# Side-chain swaps in a minibinder against a Litoreibacter DUF6455 protein

A tryptophan projects from a helix of the target, a DUF6455 domain-containing protein from Litoreibacter, and meets helices 3 and 4 of a 94-residue minibinder. Every structure and binding outcome here comes from a model, not a measurement.

Target sequence: MGDTRTHLWLTTGMARAVGVDMPAAMHEGLLSQSDYAGMVTSCRKCGFAAECKAWLDRQWGDPVAAPEQCENRNMWNWLARSGVQR

Starting binder: MSKKEKYLLLKRLTNYIVKGNRKKAEKVVQKLLDKYFEEPIFSFFEKNEDDLQEILINALKENGYSEDEYIIQEAKVQDQLQEIFEEEKKKKLQ

Co-folded model of the target and the binder:
Amino acid sequence: MGDTRTHLWLTTGMARAVGVDMPAAMHEGLLSQSDYAGMVTSCRKCGFAAECKAWLDRQWGDPVAAPEQCENRNMWNWLARSGVQR
Amino acid sequence: MSKKEKYLLLKRLTNYIVKGNRKKAEKVVQKLLDKYFEEPIFSFFEKNEDDLQEILINALKENGYSEDEYIIQEAKVQDQLQEIFEEEKKKKLQ
């Protein structure tokens, strides 16, 4: 599994890339603290961290769909449709 | 930039964000980008993640947050760090 601190940054970056306001979603109860920790754990299982970092560094504009390789893609898609958006 | 100078800037940046002082946080990021503009944002965070984690936990503790709030507050601070770096990099590109 990948490093926890790196995957915290990648998880937060993916939220921004897909247009999800992660802190607001947690504050409003849409996503629990344990749900967030689980998303970080799922991200740590991803074998594409280097590719993810490069992809995230290219995301400077409007929200995009999470990559198909993202372990959290289904959660991101759900949050983007249901949750607090930027 | 010396390692100590960078650490002190990261400490100021994080404390400003925790306290909600966006304008002062932006000025610190401007200083960091004078040196690190060419570095991709996530590579910069990865290289400094140990220092950033130490600084962030201490800032949350000093500002009265309990440990059960740390996950939400860490997510908030990381979101704002990424936003400010992106915005300040965009300004330098224009």

Each mutant is built on and compared with the working design, the best binder so far. All swaps are in the binder.

## Gln53→Asn + Ala75→Met

This pair greatly helps predicted binding and becomes the working design. On helix 4, Ala75 hardly reaches the target, whereas methionine lies against its Met22, Pro23 and Tyr36. On helix 3, Asn53 keeps the contact with target Arg5 and adds a hydrogen bond to the target tryptophan, Trp9. Either the fuller packing or the new bond could be responsible.

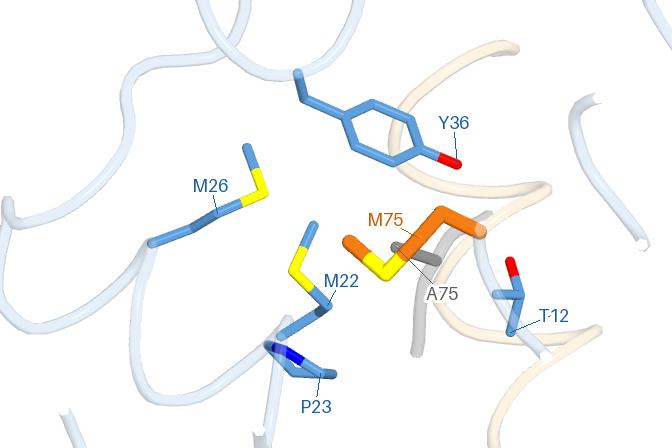
Ala75→Met, with the old side chain gray, the new one orange, and target residues including Met22, Pro23 and Tyr36 blue. Each close-up shows one of several predicted models, with close polar atoms joined by dashes; the text follows the consensus of the predictions, so the two can differ.

## Pro40→Asp + Asp79→Leu + Lys89→Phe

Computed against the working design, the outcome is strongly negative. Beforehand, loop residue Pro40 touches target Asp57, Asp79 forms salt bridges with target Arg16 and Arg86, and Lys89 rests on target Trp60. The mutant cannot be placed reliably, so lost charge pairing and repulsion from Asp57 are only possible causes.

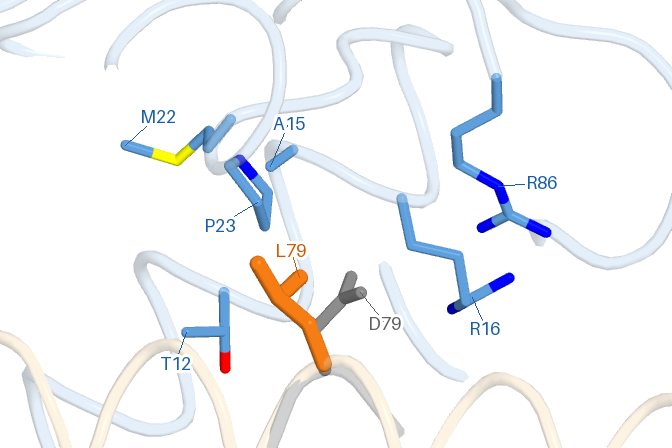
Asp79→Leu beside target Arg16, Pro23 and Arg86.

## Asp79→Pro + Glu83→Val + Glu86→Asp

The predicted binding call for these helix 4 swaps is a loss. Positions 79 and 86 give up their salt bridges to target Arg16, and Val83 only grazes it. Pro79 meets target Thr12 and Met22, but proline may also strain the helix.

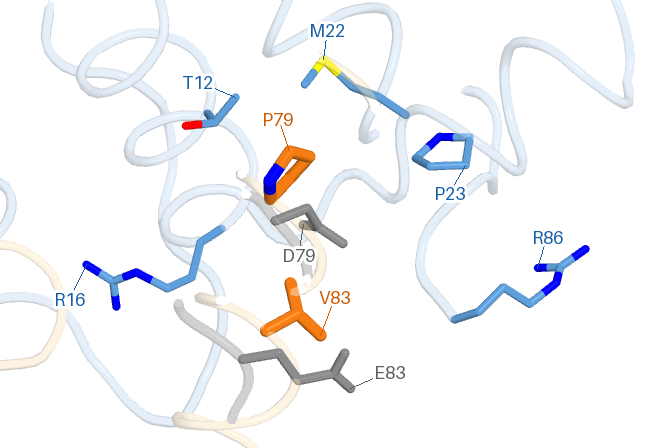
Asp79→Pro and Glu83→Val beside target Thr12, Arg16 and Met22.

## Phe42→Ile

After this helix 3 swap, the binder is expected to lose affinity. Phenylalanine covers target Gly13, Leu56 and Asp57, while isoleucine meets target Lys53 and Asp57. A short, branched chain probably cannot span the surface as a ring does.

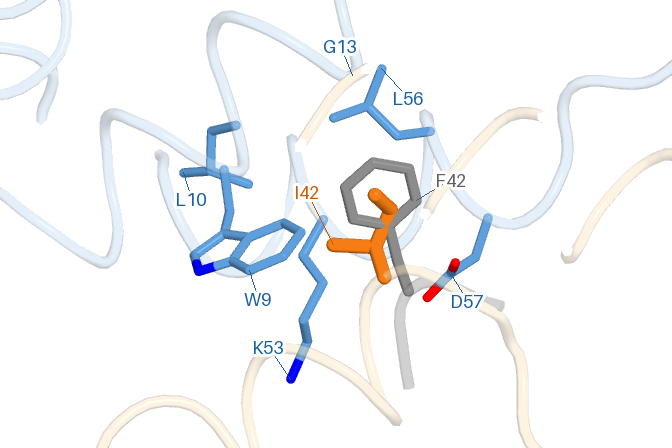
Phe42→Ile beside target Gly13, Lys53, Leu56 and Asp57.

## Gln82→Asp

Compared with the working design, this mutant shows a large loss of predicted affinity. Gln82, on helix 4, lies against target Thr12 and Arg16, and the mutant has no dependable modelled arrangement. Despite the nearby arginine, aspartate may be too short and too costly to strip of water.

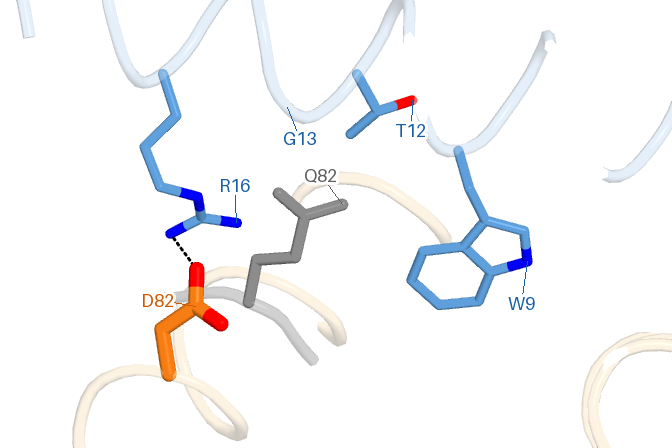
Gln82→Asp beside target Trp9, Thr12 and Arg16.

## Phe42→Leu + Glu86→Lys

With this pair, modelled binding suffers badly. The swaps remove the ring lying on target Gly13 and Leu56 and turn a salt-bridge partner of target Arg16 positive. Either could hurt, and the complex is too uncertain to show new contacts.

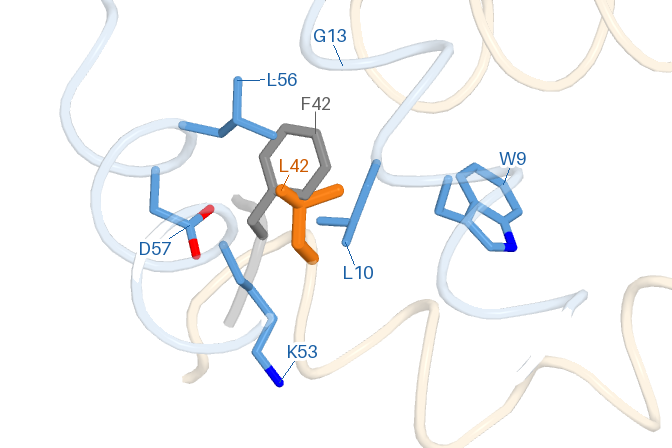
Phe42→Leu beside target Gly13, Leu56 and Asp57.

## Phe42→Ser + Glu49→Met + Glu83→Asp

These swaps severely hurt predicted binding. Ser42 hydrogen-bonds to target Asp57 but lacks the ring's packing. Met49, on helix 3, still touches target Thr6 and Trp9 but loses glutamate's hydrogen bonds to Thr6. A new salt bridge from Asp83 to target Arg16 apparently cannot compensate.

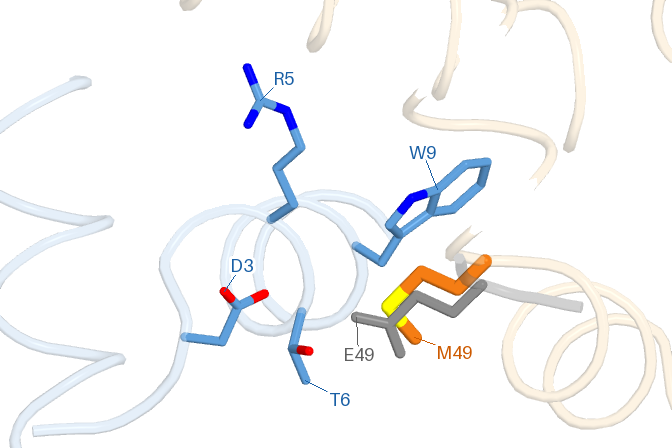
Glu49→Met beside target Asp3, Thr6 and Trp9.

## Pro40→Lys + Ile72→Asn

The computed outcome is essentially flat, and the working design stays. Lys40 touches target Asp57 as proline does. On helix 4, Asn72 keeps the contact with target Gln33 and lets go of target Met26, suggesting some tolerance for polar residues at these positions.

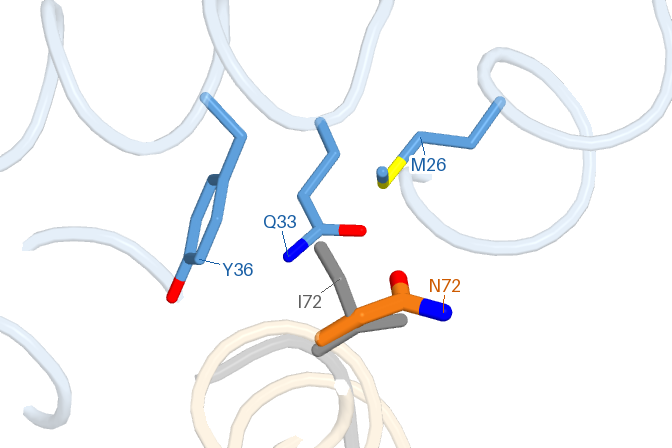
Ile72→Asn beside target Met26, Gln33 and Tyr36.

## Gln82→Met

The predicted call is a large gain, and Met82 enters the working design. Methionine keeps glutamine's contacts with target Thr12 and Arg16 and extends to Trp9 and Gly13 on the same helix. Binder Phe42 also settles onto target Trp9 and Leu10. Together with the aspartate result, this suggests a preference for a long, nonpolar chain.

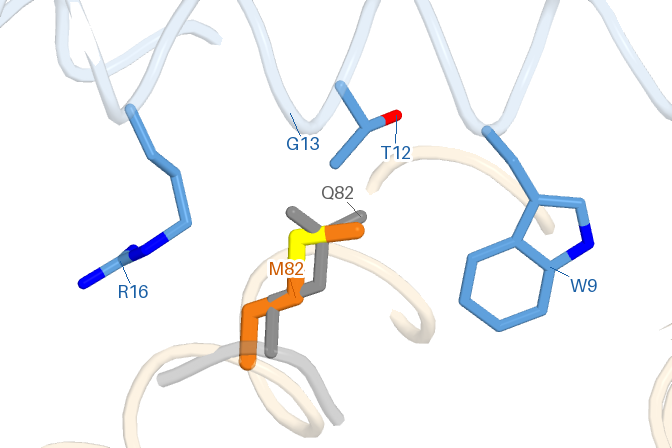
Gln82→Met beside target Trp9, Thr12, Gly13 and Arg16.

## Glu49→Ala

After this swap, expected affinity falls far below that of the working design. Glutamate hydrogen-bonds to target Thr6 and leans on target Trp9, while alanine scarcely reaches the surface. In this background, those contacts seem to outweigh any repulsion from target Asp3.

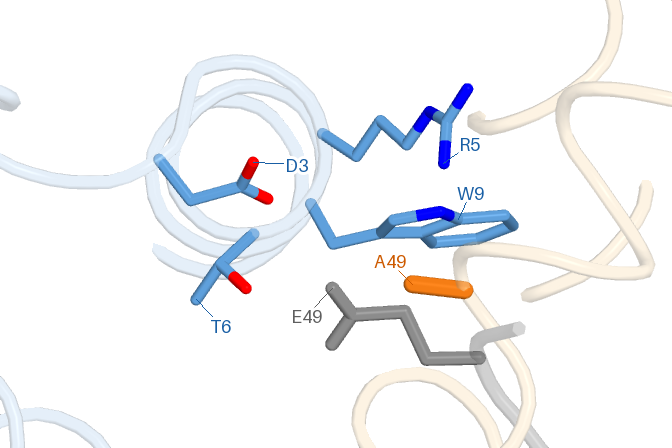
Glu49→Ala beside target Asp3, Arg5, Thr6 and Trp9.

## Leu52→Ser

Relative to the working design, this helix 3 mutant shows a steep drop in modelled affinity. Leucine presses on target Trp9, whereas serine makes no lasting contact, and binder Asn53 loses its hydrogen bond to that ring. Hydrophobic cover for the tryptophan probably matters here.

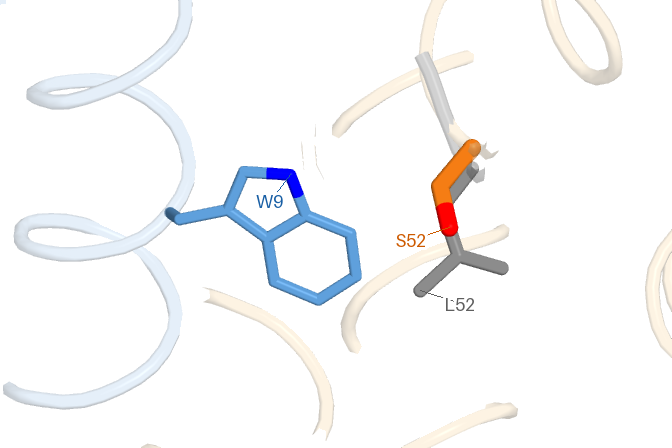
Leu52→Ser beside target Trp9.

## Gln78→Leu

With this helix 4 swap, predicted binding suffers heavily. Leucine retains glutamine's packing against target Leu8, Trp9 and Thr12 but cannot hydrogen-bond to Thr12. These contacts alone do not establish whether the missing bond or the branched shape is responsible.

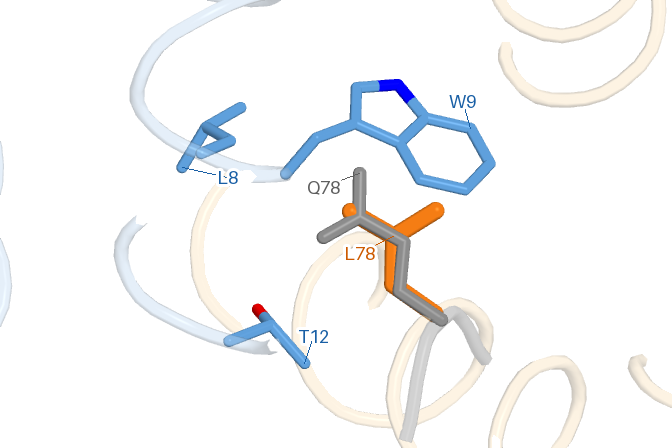
Gln78→Leu beside target Leu8, Trp9 and Thr12.

## Phe42→Tyr

This swap neither clearly helps nor hurts computed binding, so Phe42 stays. Both rings contact target Trp9, Leu10, Lys53 and Leu56, consistent with a site that favors an aromatic group and has room for a hydroxyl.

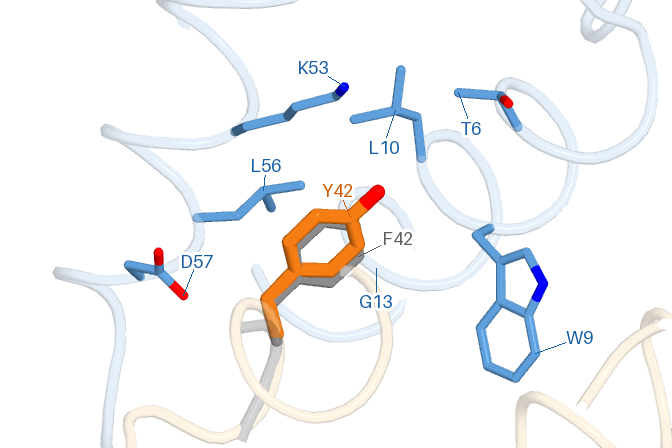
Phe42→Tyr beside target Trp9, Leu10, Lys53 and Leu56.

## Glu49→Ala + Gln78→Met

Computed against the working design, the pair comes out about level and is not kept. Ala49 again loses its hold on target Thr6, while Met78 lies on target Leu8 and Trp9. Because Glu49→Ala alone is very costly, methionine appears to compensate. It too lacks the bond to target Thr12, so leucine's problem is more likely shape.

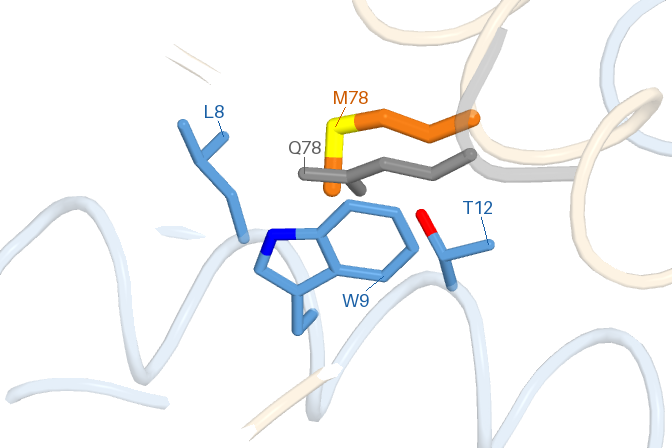
Gln78→Met beside target Leu8, Trp9 and Thr12.

## Pro40→Tyr + Ile41→Tyr

The predicted call is no real change, and neither swap is carried forward. Tyr40 keeps the contact with target Asp57. On helix 3, Tyr41 gives up isoleucine's packing against target Trp60 and only brushes the surface, so the added bulk seems to find little use.

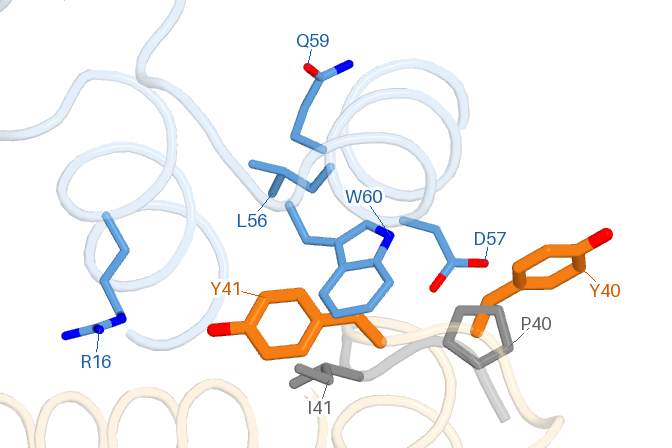
Pro40→Tyr and Ile41→Tyr beside target Arg16, Asp57, Gln59 and Trp60.

## Leu56→Ile + Ile71→Met + Gln78→Met

After these swaps, the binder is expected to gain affinity, and all three join the working design. On helix 3, Ile56 reaches target Trp9, where leucine makes no stable contact. On helix 4, Met71 keeps target Leu8 and Tyr36 and adds Ala37, Val40 and a backbone hydrogen bond with Tyr36. Met78 preserves glutamine's packing without its hydrogen bond. Broader nonpolar contact plausibly explains the gain, though no single swap can be credited.

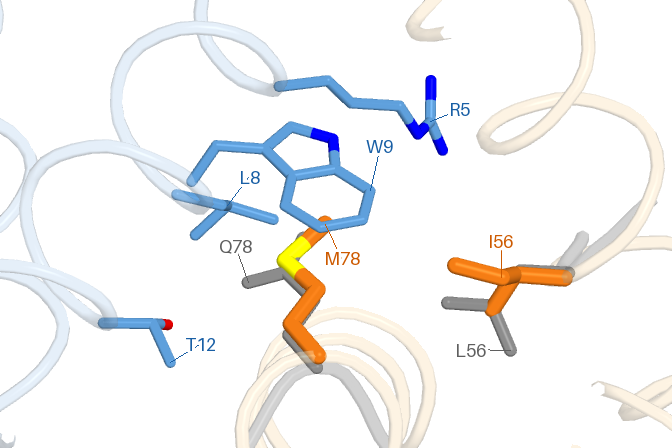
Leu56→Ile and Gln78→Met beside target Leu8, Trp9 and Thr12.

## Met75→Gln + Met78→Arg + Asp79→Gln

Compared with the working design, this mutant shows a large loss of predicted affinity. Gln75 and Arg78 retain the methionines' contacts and add hydrogen bonds to target Thr12 and Tyr36. Gln79 trades the salt bridge with target Arg16 for bonds to the target backbone at Val20 and Met22. The new bonds may not repay the lost charge pair and the burial of polar groups.

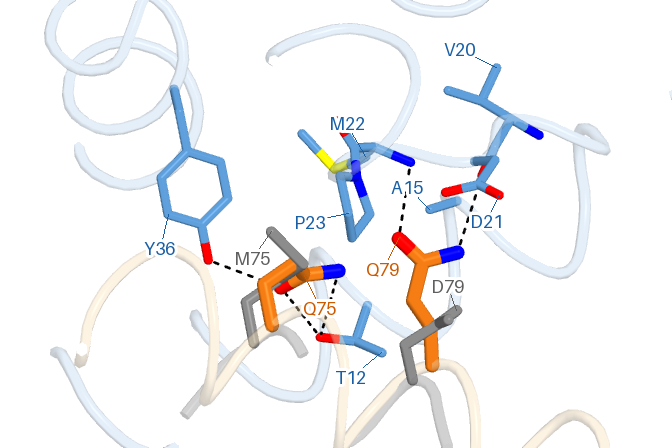
Met75→Gln and Asp79→Gln beside target Thr12, Val20, Met22 and Tyr36.

## Ile41→Asn

Modelled binding is largely unaffected, and Ile41 stays. Isoleucine here only skims target Asp57, and asparagine only skims target Trp60, so neither seems to contribute much.

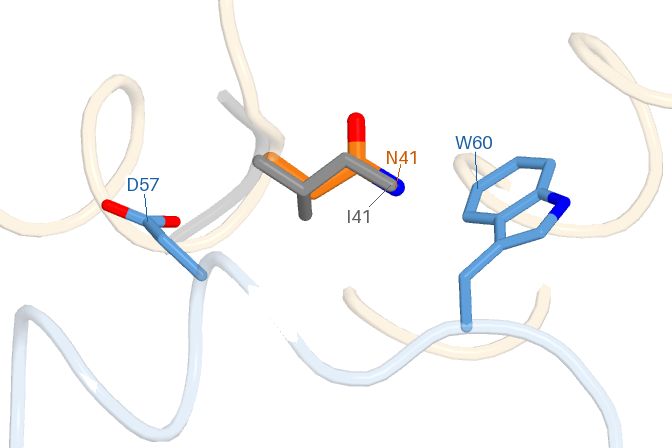
Ile41→Asn beside target Asp57 and Trp60.

## The resulting design

The best design carries Gln53→Asn + Leu56→Ile + Ile71→Met + Ala75→Met + Gln78→Met + Gln82→Met. Its predicted binding is far better than that of the starting binder, and its interface is modelled with confidence.

Final binder: MSKKEKYLLLKRLTNYIVKGNRKKAEKVVQKLLDKYFEEPIFSFFEKNEDDLNEIIINALKENGYSEDEYMIQEMKVMDQLMEIFEEEKKKKLQ

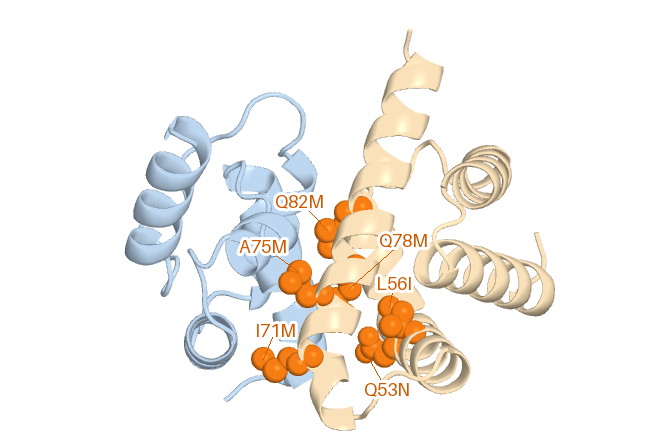
The whole final complex, with the target pale blue, the binder pale orange and side chains that differ from the start as orange spheres.

## What this target wants from a binder

The predictions favor surrounding target Trp9 and its neighbors with nonpolar side chains. The clearest cases in the binder are an aromatic ring at 42, leucine at 52 and methionine at 82. At 78, flexible methionine is favored over branched leucine. Met71 and Met75 extend the packing around target Tyr36, while Asn53 and Ile56 meet Trp9, though these four are supported only in combinations.

Around that core, the favored designs keep binder Glu49 bonded to target Thr6 and acidic residues at 79, 83 and 86 facing target Arg16. Binder positions 40, 41 and 72 appear more forgiving. The predictions argue against removing the ring at 42, shortening 49 on its own, placing small polar residues at 52 or 82, and making combined swaps that trade methionines or salt bridges for extra hydrogen bonds.